User: The target is DUF4258 domain-containing protein.

Target sequence: MIVESIRLRRKIKEKIETKHSITLIEIEKVLLENNPKFRKAKDCFIGMGLWKRHLTIFFNYNAKVKEAGIITAYPSSKWQIKLYKQMK

Starting nanobody, numbered sequentially: QVQLVESGGGSVQAGGSLRLSCAASGTTGRINEWGWFRQAPGKEREGVAALLVYFDKRYYADSVKGRFTVSLDNAKNTVYLQMNSLKPEDTALYYCAAIVLRIISPYDRDADDYWGQGTQVTVSA

Computed backbone of the complex, before any changes:
């Protein structure tokens, strides 16, 4: 999977900034640039990666324009970091 | 609204077994990750076992590998920690934790951590 752009709705942006201090720039760096790793869940996609800190990001993916619509994001648990290191 | 309740703690001789349970109630979302943690007196809390539900992946601390097994009963929304070949150094207060993805709308979820109150495990020589 390749992500070329991020769609971050205002409501979600404000919530993850308030709750986790996560910004659009962090999400872009993780999903577009810094060796992101992806998994398909039943009803969404999960991206994980490290820029300043390790993030786990849930998103909807539009494959036609390679756009990730952000559902939520949070700092990865230590076990999610361990999983990321084991993924290809 | 989400509550985690541990049970199954107690005292056992070294070499014995115990099974801890953690039941989740009040969730309107899916549990993303279950974790078992422990804290002995004078030590920092440490992760013991985890179940990453979306990845179907289980992890264990090196000190418990081969002796502890985490499992999930989705119907009961309950995670278990089977502890075999217990040692005195396994003595600790054991906590259940969960990362829950609460549904706000089809396009919006909250990720929140929840913790149980802990259950004591004591292993005598």
């Amino acid at each position: 999977m390749i992500v070329e752009s991020i769609r971050l709705r205002r409501k979600i942006k404000e919530k993850i900034e308030t709750k986790h201090s996560i910004t659009l720039i962090e999400i872009e760096k993780v999903l577009l640039e810094n060796n992101p790793k992806f998994r398909k869940a039943k009803d969404c996609f999960i991206g994980m990666g490290l820029w300043k800190r390790h993030l786990t990001i849930f998103f909807n993916y539009n494959a036609k324009v390679k756009e990730a619509g952000i559902i939520t994001a949070y700092p990865s648990s230590k076990w999610q970091i361990k999983l990321y290191k084991q993924m290809k | 609204q989400v509550q985690l309740v541990e049970s199954g703690g107690g005292s056992v001789q070294a070499g014995g077994s115990l099974r801890l349970s953690c039941a989740a109630s009040g969730t309107t979302g899916r549990i993303n990750e279950w974790g078992w943690f422990r804290q002995a007196p004078g030590k920092e809390r440490e992760g013991v076992a985890a179940l990453l539900v979306y990845f179907d992946k289980r992890y264990y601390a090196d000190s418990v590998k081969g002796r502890f097994t985490v499992s999930l009963d989705n119907a009961k929304n309950t995670v278990y920690l089977q502890m075999n070949s217990l040692k005195p150094e396994d003595t600790a207060l054991y906590y259940c934790a969960a990362i829950v993805l609460r549904i706000i709308s089809p396009y919006d979820r909250d990720a929140d951590d929840y913790w149980g109150q802990g259950t004591q495990v004591t292993v005598s020589a």

All structures and changes in binding here are predictions, not measurements. Is the R109Y variant better, worse, or the same as the starting nanobody for binding?

Model: Better, as predicted, so it becomes the working design. This CDR3 position gives up a salt bridge to target D43 but keeps its contact with I71 and backbone hydrogen bond to T72. Tyrosine adds packing against target F58 and T72 and a backbone hydrogen bond with I71. An aromatic ring seems to suit this largely nonpolar patch.

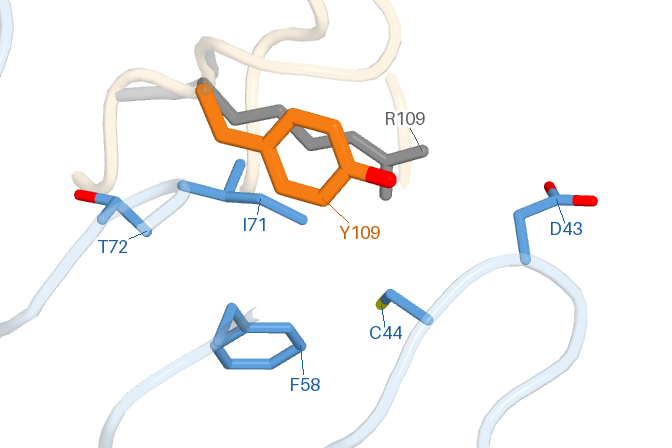
R109Y near target D43, F58, I71 and T72, with the old side chain gray, the new one orange and target residues blue. Only one of the repeated predictions is pictured each time, with dashes for its possible hydrogen bonds; the text goes by what most predictions agree on, which may be fewer bonds.

User: Tighter or looser binding after F55M/Y107L/D112G?

Model: Much looser, the prediction says. In CDR2, M55 keeps phenylalanine's target partners, R39, I46, M48 and L83, while CDR3's L107 stays peripheral. G112 loses the salt bridge to target K19, and binder P106 loses a backbone hydrogen bond to target N60. The blame cannot be divided.

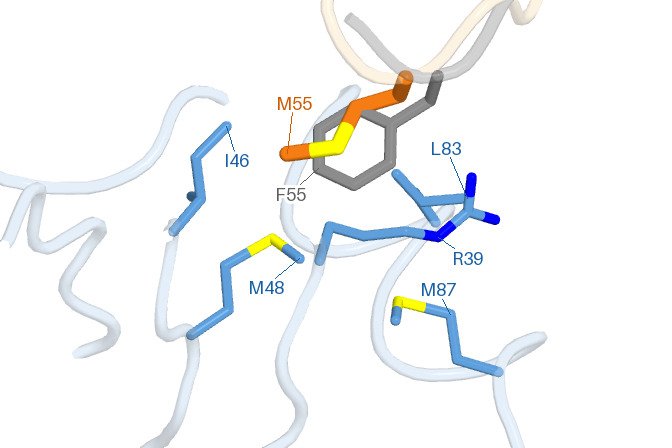
F55M beside target R39, I46, M48 and L83.

User: Is E33Y/L52Y/K57L likely to make the binder stickier?

Model: No, likely far less sticky, and the complex cannot be placed reliably. Previously, CDR1's E33 hydrogen-bonds to target S77 and Q80, while CDR2's L52 and K57 lie against the target's W79–L83 helix. The bulky tyrosines may crowd that surface.

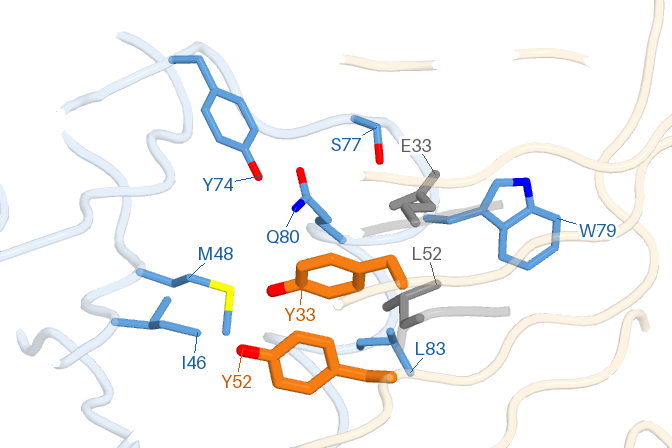
E33Y/L52Y near target S77, W79, Q80 and L83.

User: Is binding better after F55I/I104V, or not?

Model: Not. It's predicted to be far worse. I55 retains target L83 but loses R39, I46 and M48, and neighboring binder Y54 leaves target F58. CDR3 position 104 is marginal either way, so I suspect isoleucine cannot fill the ring's space.

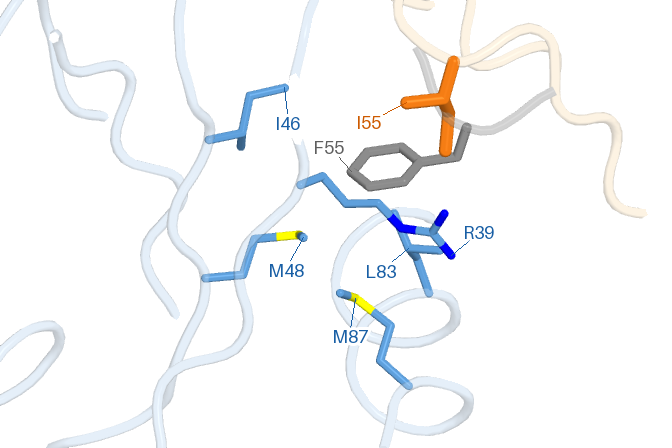
F55I with target R39, I46, M48 and L83.

User: Does Y59S/D108V/Y109P make this a better or a worse binder?

Model: A much worse one in the prediction, with no dependable binding arrangement. It removes the Y59 ring from the target's W79–Q86 stretch and the D108 charge from target K11 and K15. Proline at 109 also lacks a backbone NH to donate.

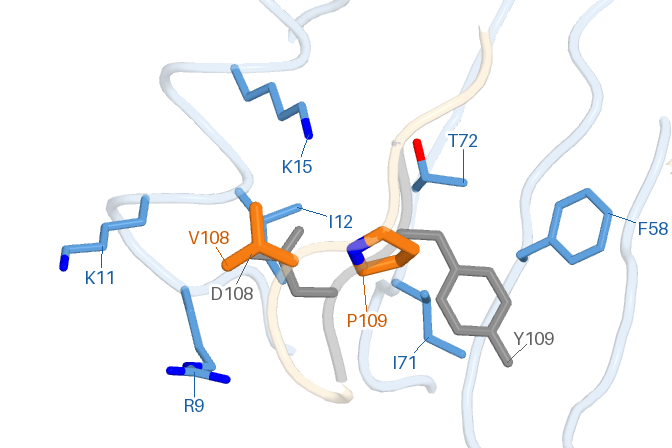
Y109P/D108V near target K11, K15, I71 and T72.

User: Assume R30I/K57T were introduced. Is binding predicted to drop?

Model: No, it's predicted to stay about level, and the working design stands. CDR1's I30 loses the salt bridge to target D43, and T57 only grazes target L83. Binder Y59 and A111 gain hydrogen bonds to target L83 and K19, perhaps compensating.

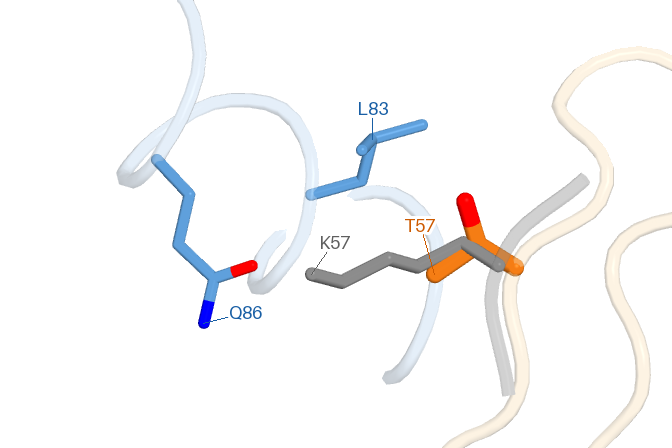
K57T beside target L83 and Q86.

User: Is D108Q better, worse, or the same as the working design?

Model: Worse, by prediction. Glutamine in this CDR3 position still touches target I12 but forfeits the salt bridges to K11 and K15. Polarity alone apparently cannot replace the negative charge here.

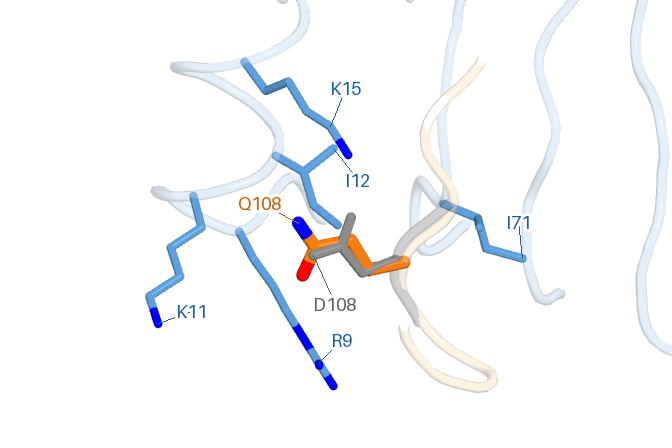
D108Q near target K11, I12 and K15.

User: Tighter or looser after D108V?

Model: Much looser, as modelled. Valine likewise keeps target I12 and loses the salt bridges. It may fare worse than glutamine because it puts a branched, nonpolar group beside charged lysines.

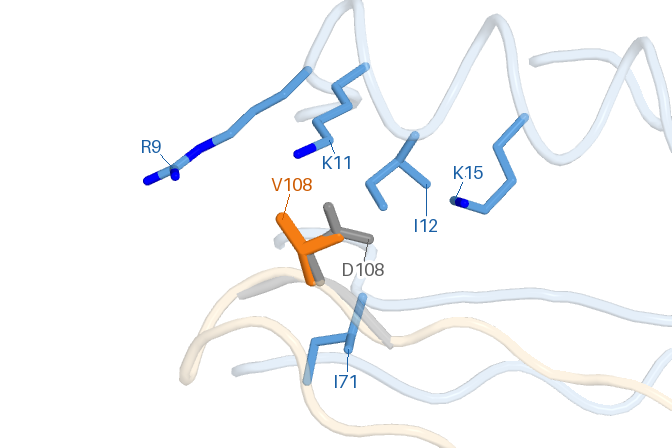
D108V near target K11, I12 and K15.

User: Is N32D/I104N/D108S likely to make it stickier?

Model: No, likely far less sticky. CDR1's D32 keeps the hydrogen bond to target Y74 and adds Q80, which binder E33 loses. N104 remains marginal. S108 drops the lysine salt bridges, a plausible cause given the single mutations there.

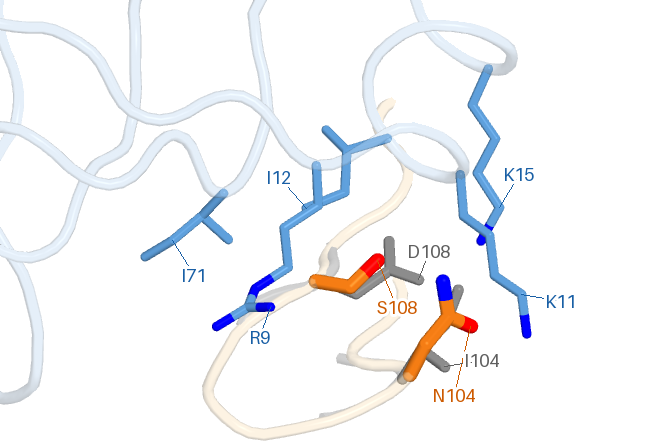
D108S/I104N near target K11, I12 and K15.

User: Is binding better after Y59I/L101I/D108P, or not?

Model: Not. The prediction is far worse and yields no trustworthy complex. Gone are Y59's ring and its hydrogen bond to target Q86, along with D108's charge, while the CDR3 side chain facing target F58 changes shape. Any of these could contribute.

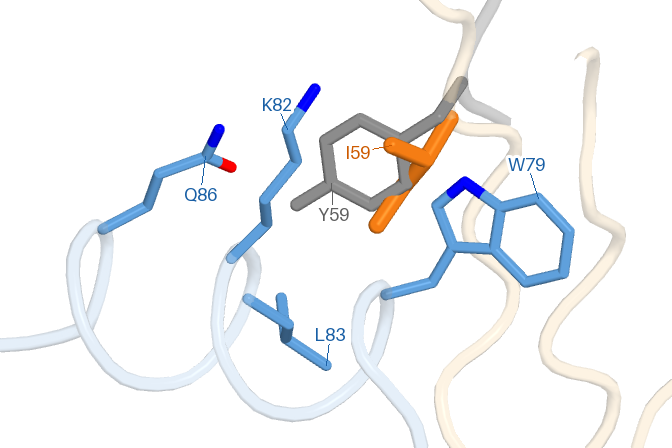
Y59I beside target W79, K82, L83 and Q86.

User: Would you assess N32P/K57T as giving a better or a worse binder?

Model: A better binder, computationally, and the new working design. P32 trades a hydrogen bond to target Y74 for nonpolar contact with F58. T57 still meets target L83, whose backbone gains a hydrogen bond from binder Y59, though binder D110 loses target K15. Proline may also stiffen CDR1, but neither mutation appears alone.

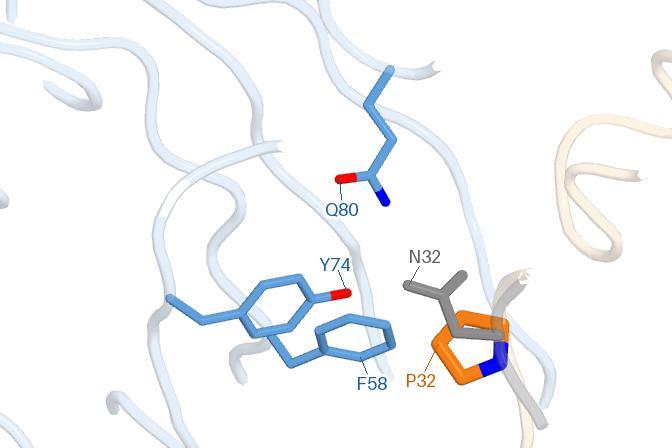
N32P near target F58, Y74 and Q80.

User: Assume R30L/Y107D/D112S goes in. Is binding predicted to drop?

Model: No, it's predicted to rise, so these mutations carry forward. D107 hydrogen-bonds to target N60, which tyrosine only brushes. S112 swaps the salt bridge to target K19 for a hydrogen bond, and L30 gives up target D43 for slight contact with F58. The new N60 bond may help, though credit belongs to the set.

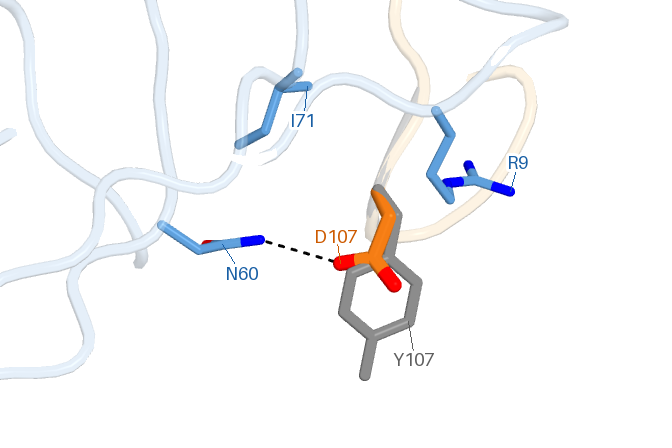
Y107D near target R9, N60 and I71.

User: Is F55I/D107Y better, worse, or the same as the working design?

Model: Far worse, as predicted. I55 keeps target R39 and L83 but loses I46, M48 and M87, while Y107 forfeits the hydrogen bond to target N60. Isoleucine again seems a poor fit for this hydrophobic patch.

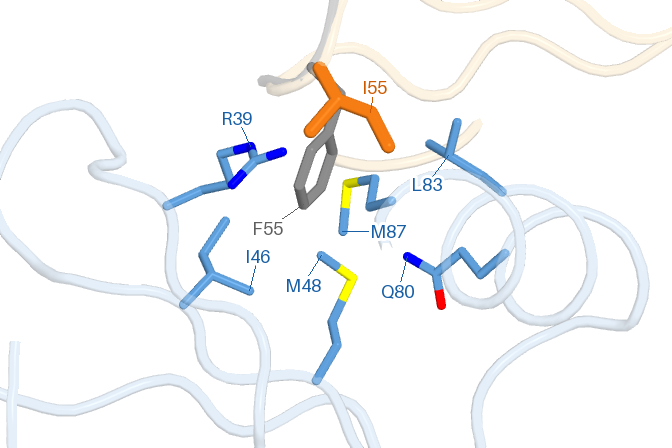
F55I with target R39, I46, M48, L83 and M87.

User: Tighter or looser after A50Y/F55L?

Model: Predicted to be much looser. L55 holds only target R39 and M48, losing I46, L83 and M87. CDR2's Y50 touches target W79 as alanine does, but binder L52 loses that contact. Both a missing ring at 55 and crowding at 50 are plausible.

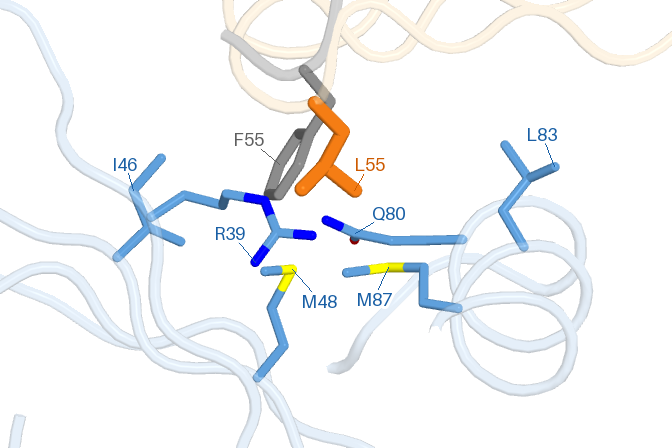
F55L with target R39, I46, M48, L83 and M87.

User: Is D107Y/D108G likely to make it stickier?

Model: No, likely about unchanged, so the working design stays. Y107 trades target N60 for contact with R9, and G108 loses the salt bridge to target K15. Binder I104 gains a backbone hydrogen bond to target K11. Glycine may let the loop adjust; evidently neither aspartate is indispensable in this combination.

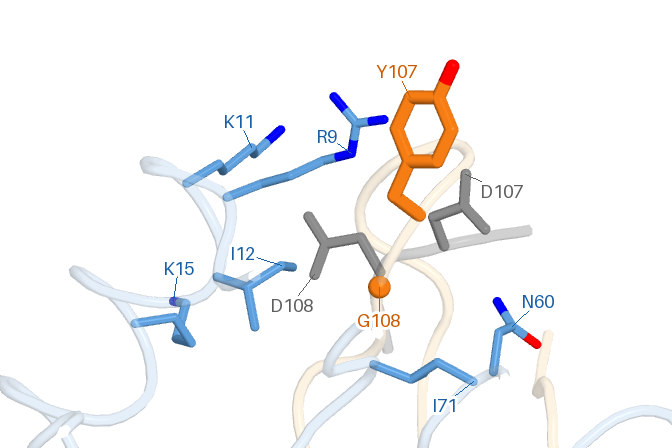
D107Y/D108G near target R9, K11, K15 and N60.

User: Is binding better after Y59F/Y109F, or not?

Model: Not better; it's predicted to be about the same, and is not adopted. F59 keeps its packing against target W79, K82, L83 and Q86 but loses its hydrogen bonds. F109 loses a backbone bond with target I71 and adds contact with C44 and F58. The rings seem to matter more than the hydroxyls.

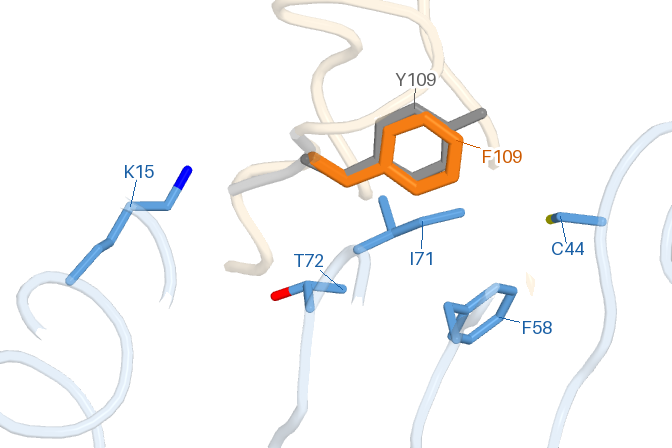
Y109F near target C44, F58, I71 and T72.

User: Which design is best overall, and what does this target want?

Model: The design carrying R30L/N32P/K57T/Y107D/R109Y/D112S is predicted to bind far better than the start, with a confidently modelled interface.

Its sequence: QVQLVESGGGSVQAGGSLRLSCAASGTTGLIPEWGWFRQAPGKEREGVAALLVYFDTRYYADSVKGRFTVSLDNAKNTVYLQMNSLKPEDTALYYCAAIVLRIISPDDYDASDYWGQGTQVTVSA

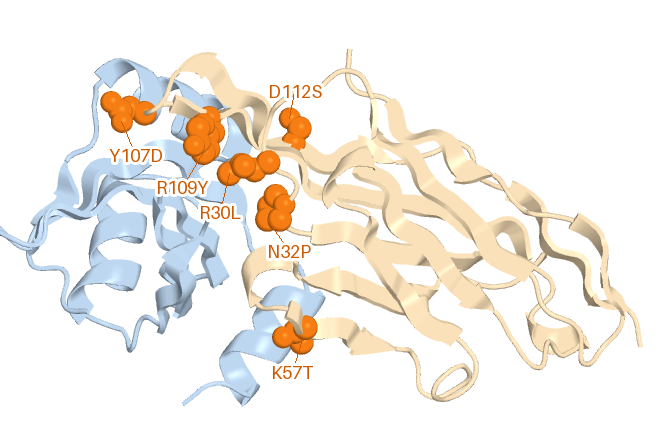
The whole final complex, with the target pale blue, the binder pale orange and side chains that differ from the start as orange spheres.

The predictions favor aromatic rings at three binder positions: 55 against target R39, I46, M48, L83 and M87; 59 along the helix from target W79 to Q86; and 109 beside target I71 and T72, where its backbone also hydrogen-bonds. Phenylalanine serves about as well as tyrosine at 59 and 109. Binder P32 and L101 supply nonpolar contact with target F58.

Toward target K15, K19 and N60, the predictions favor acidic or small polar CDR3 side chains: D107, D108, D110 and S112. Aspartate is the safest choice at 108, although glycine is tolerated alongside Y107.

They disfavor glutamine or valine at 108. With less certainty, because these appear only in combinations, they also disfavor nonaromatic residues at 55 and 59, proline at 109, and tyrosines at 33, 50 or 52 near target W79.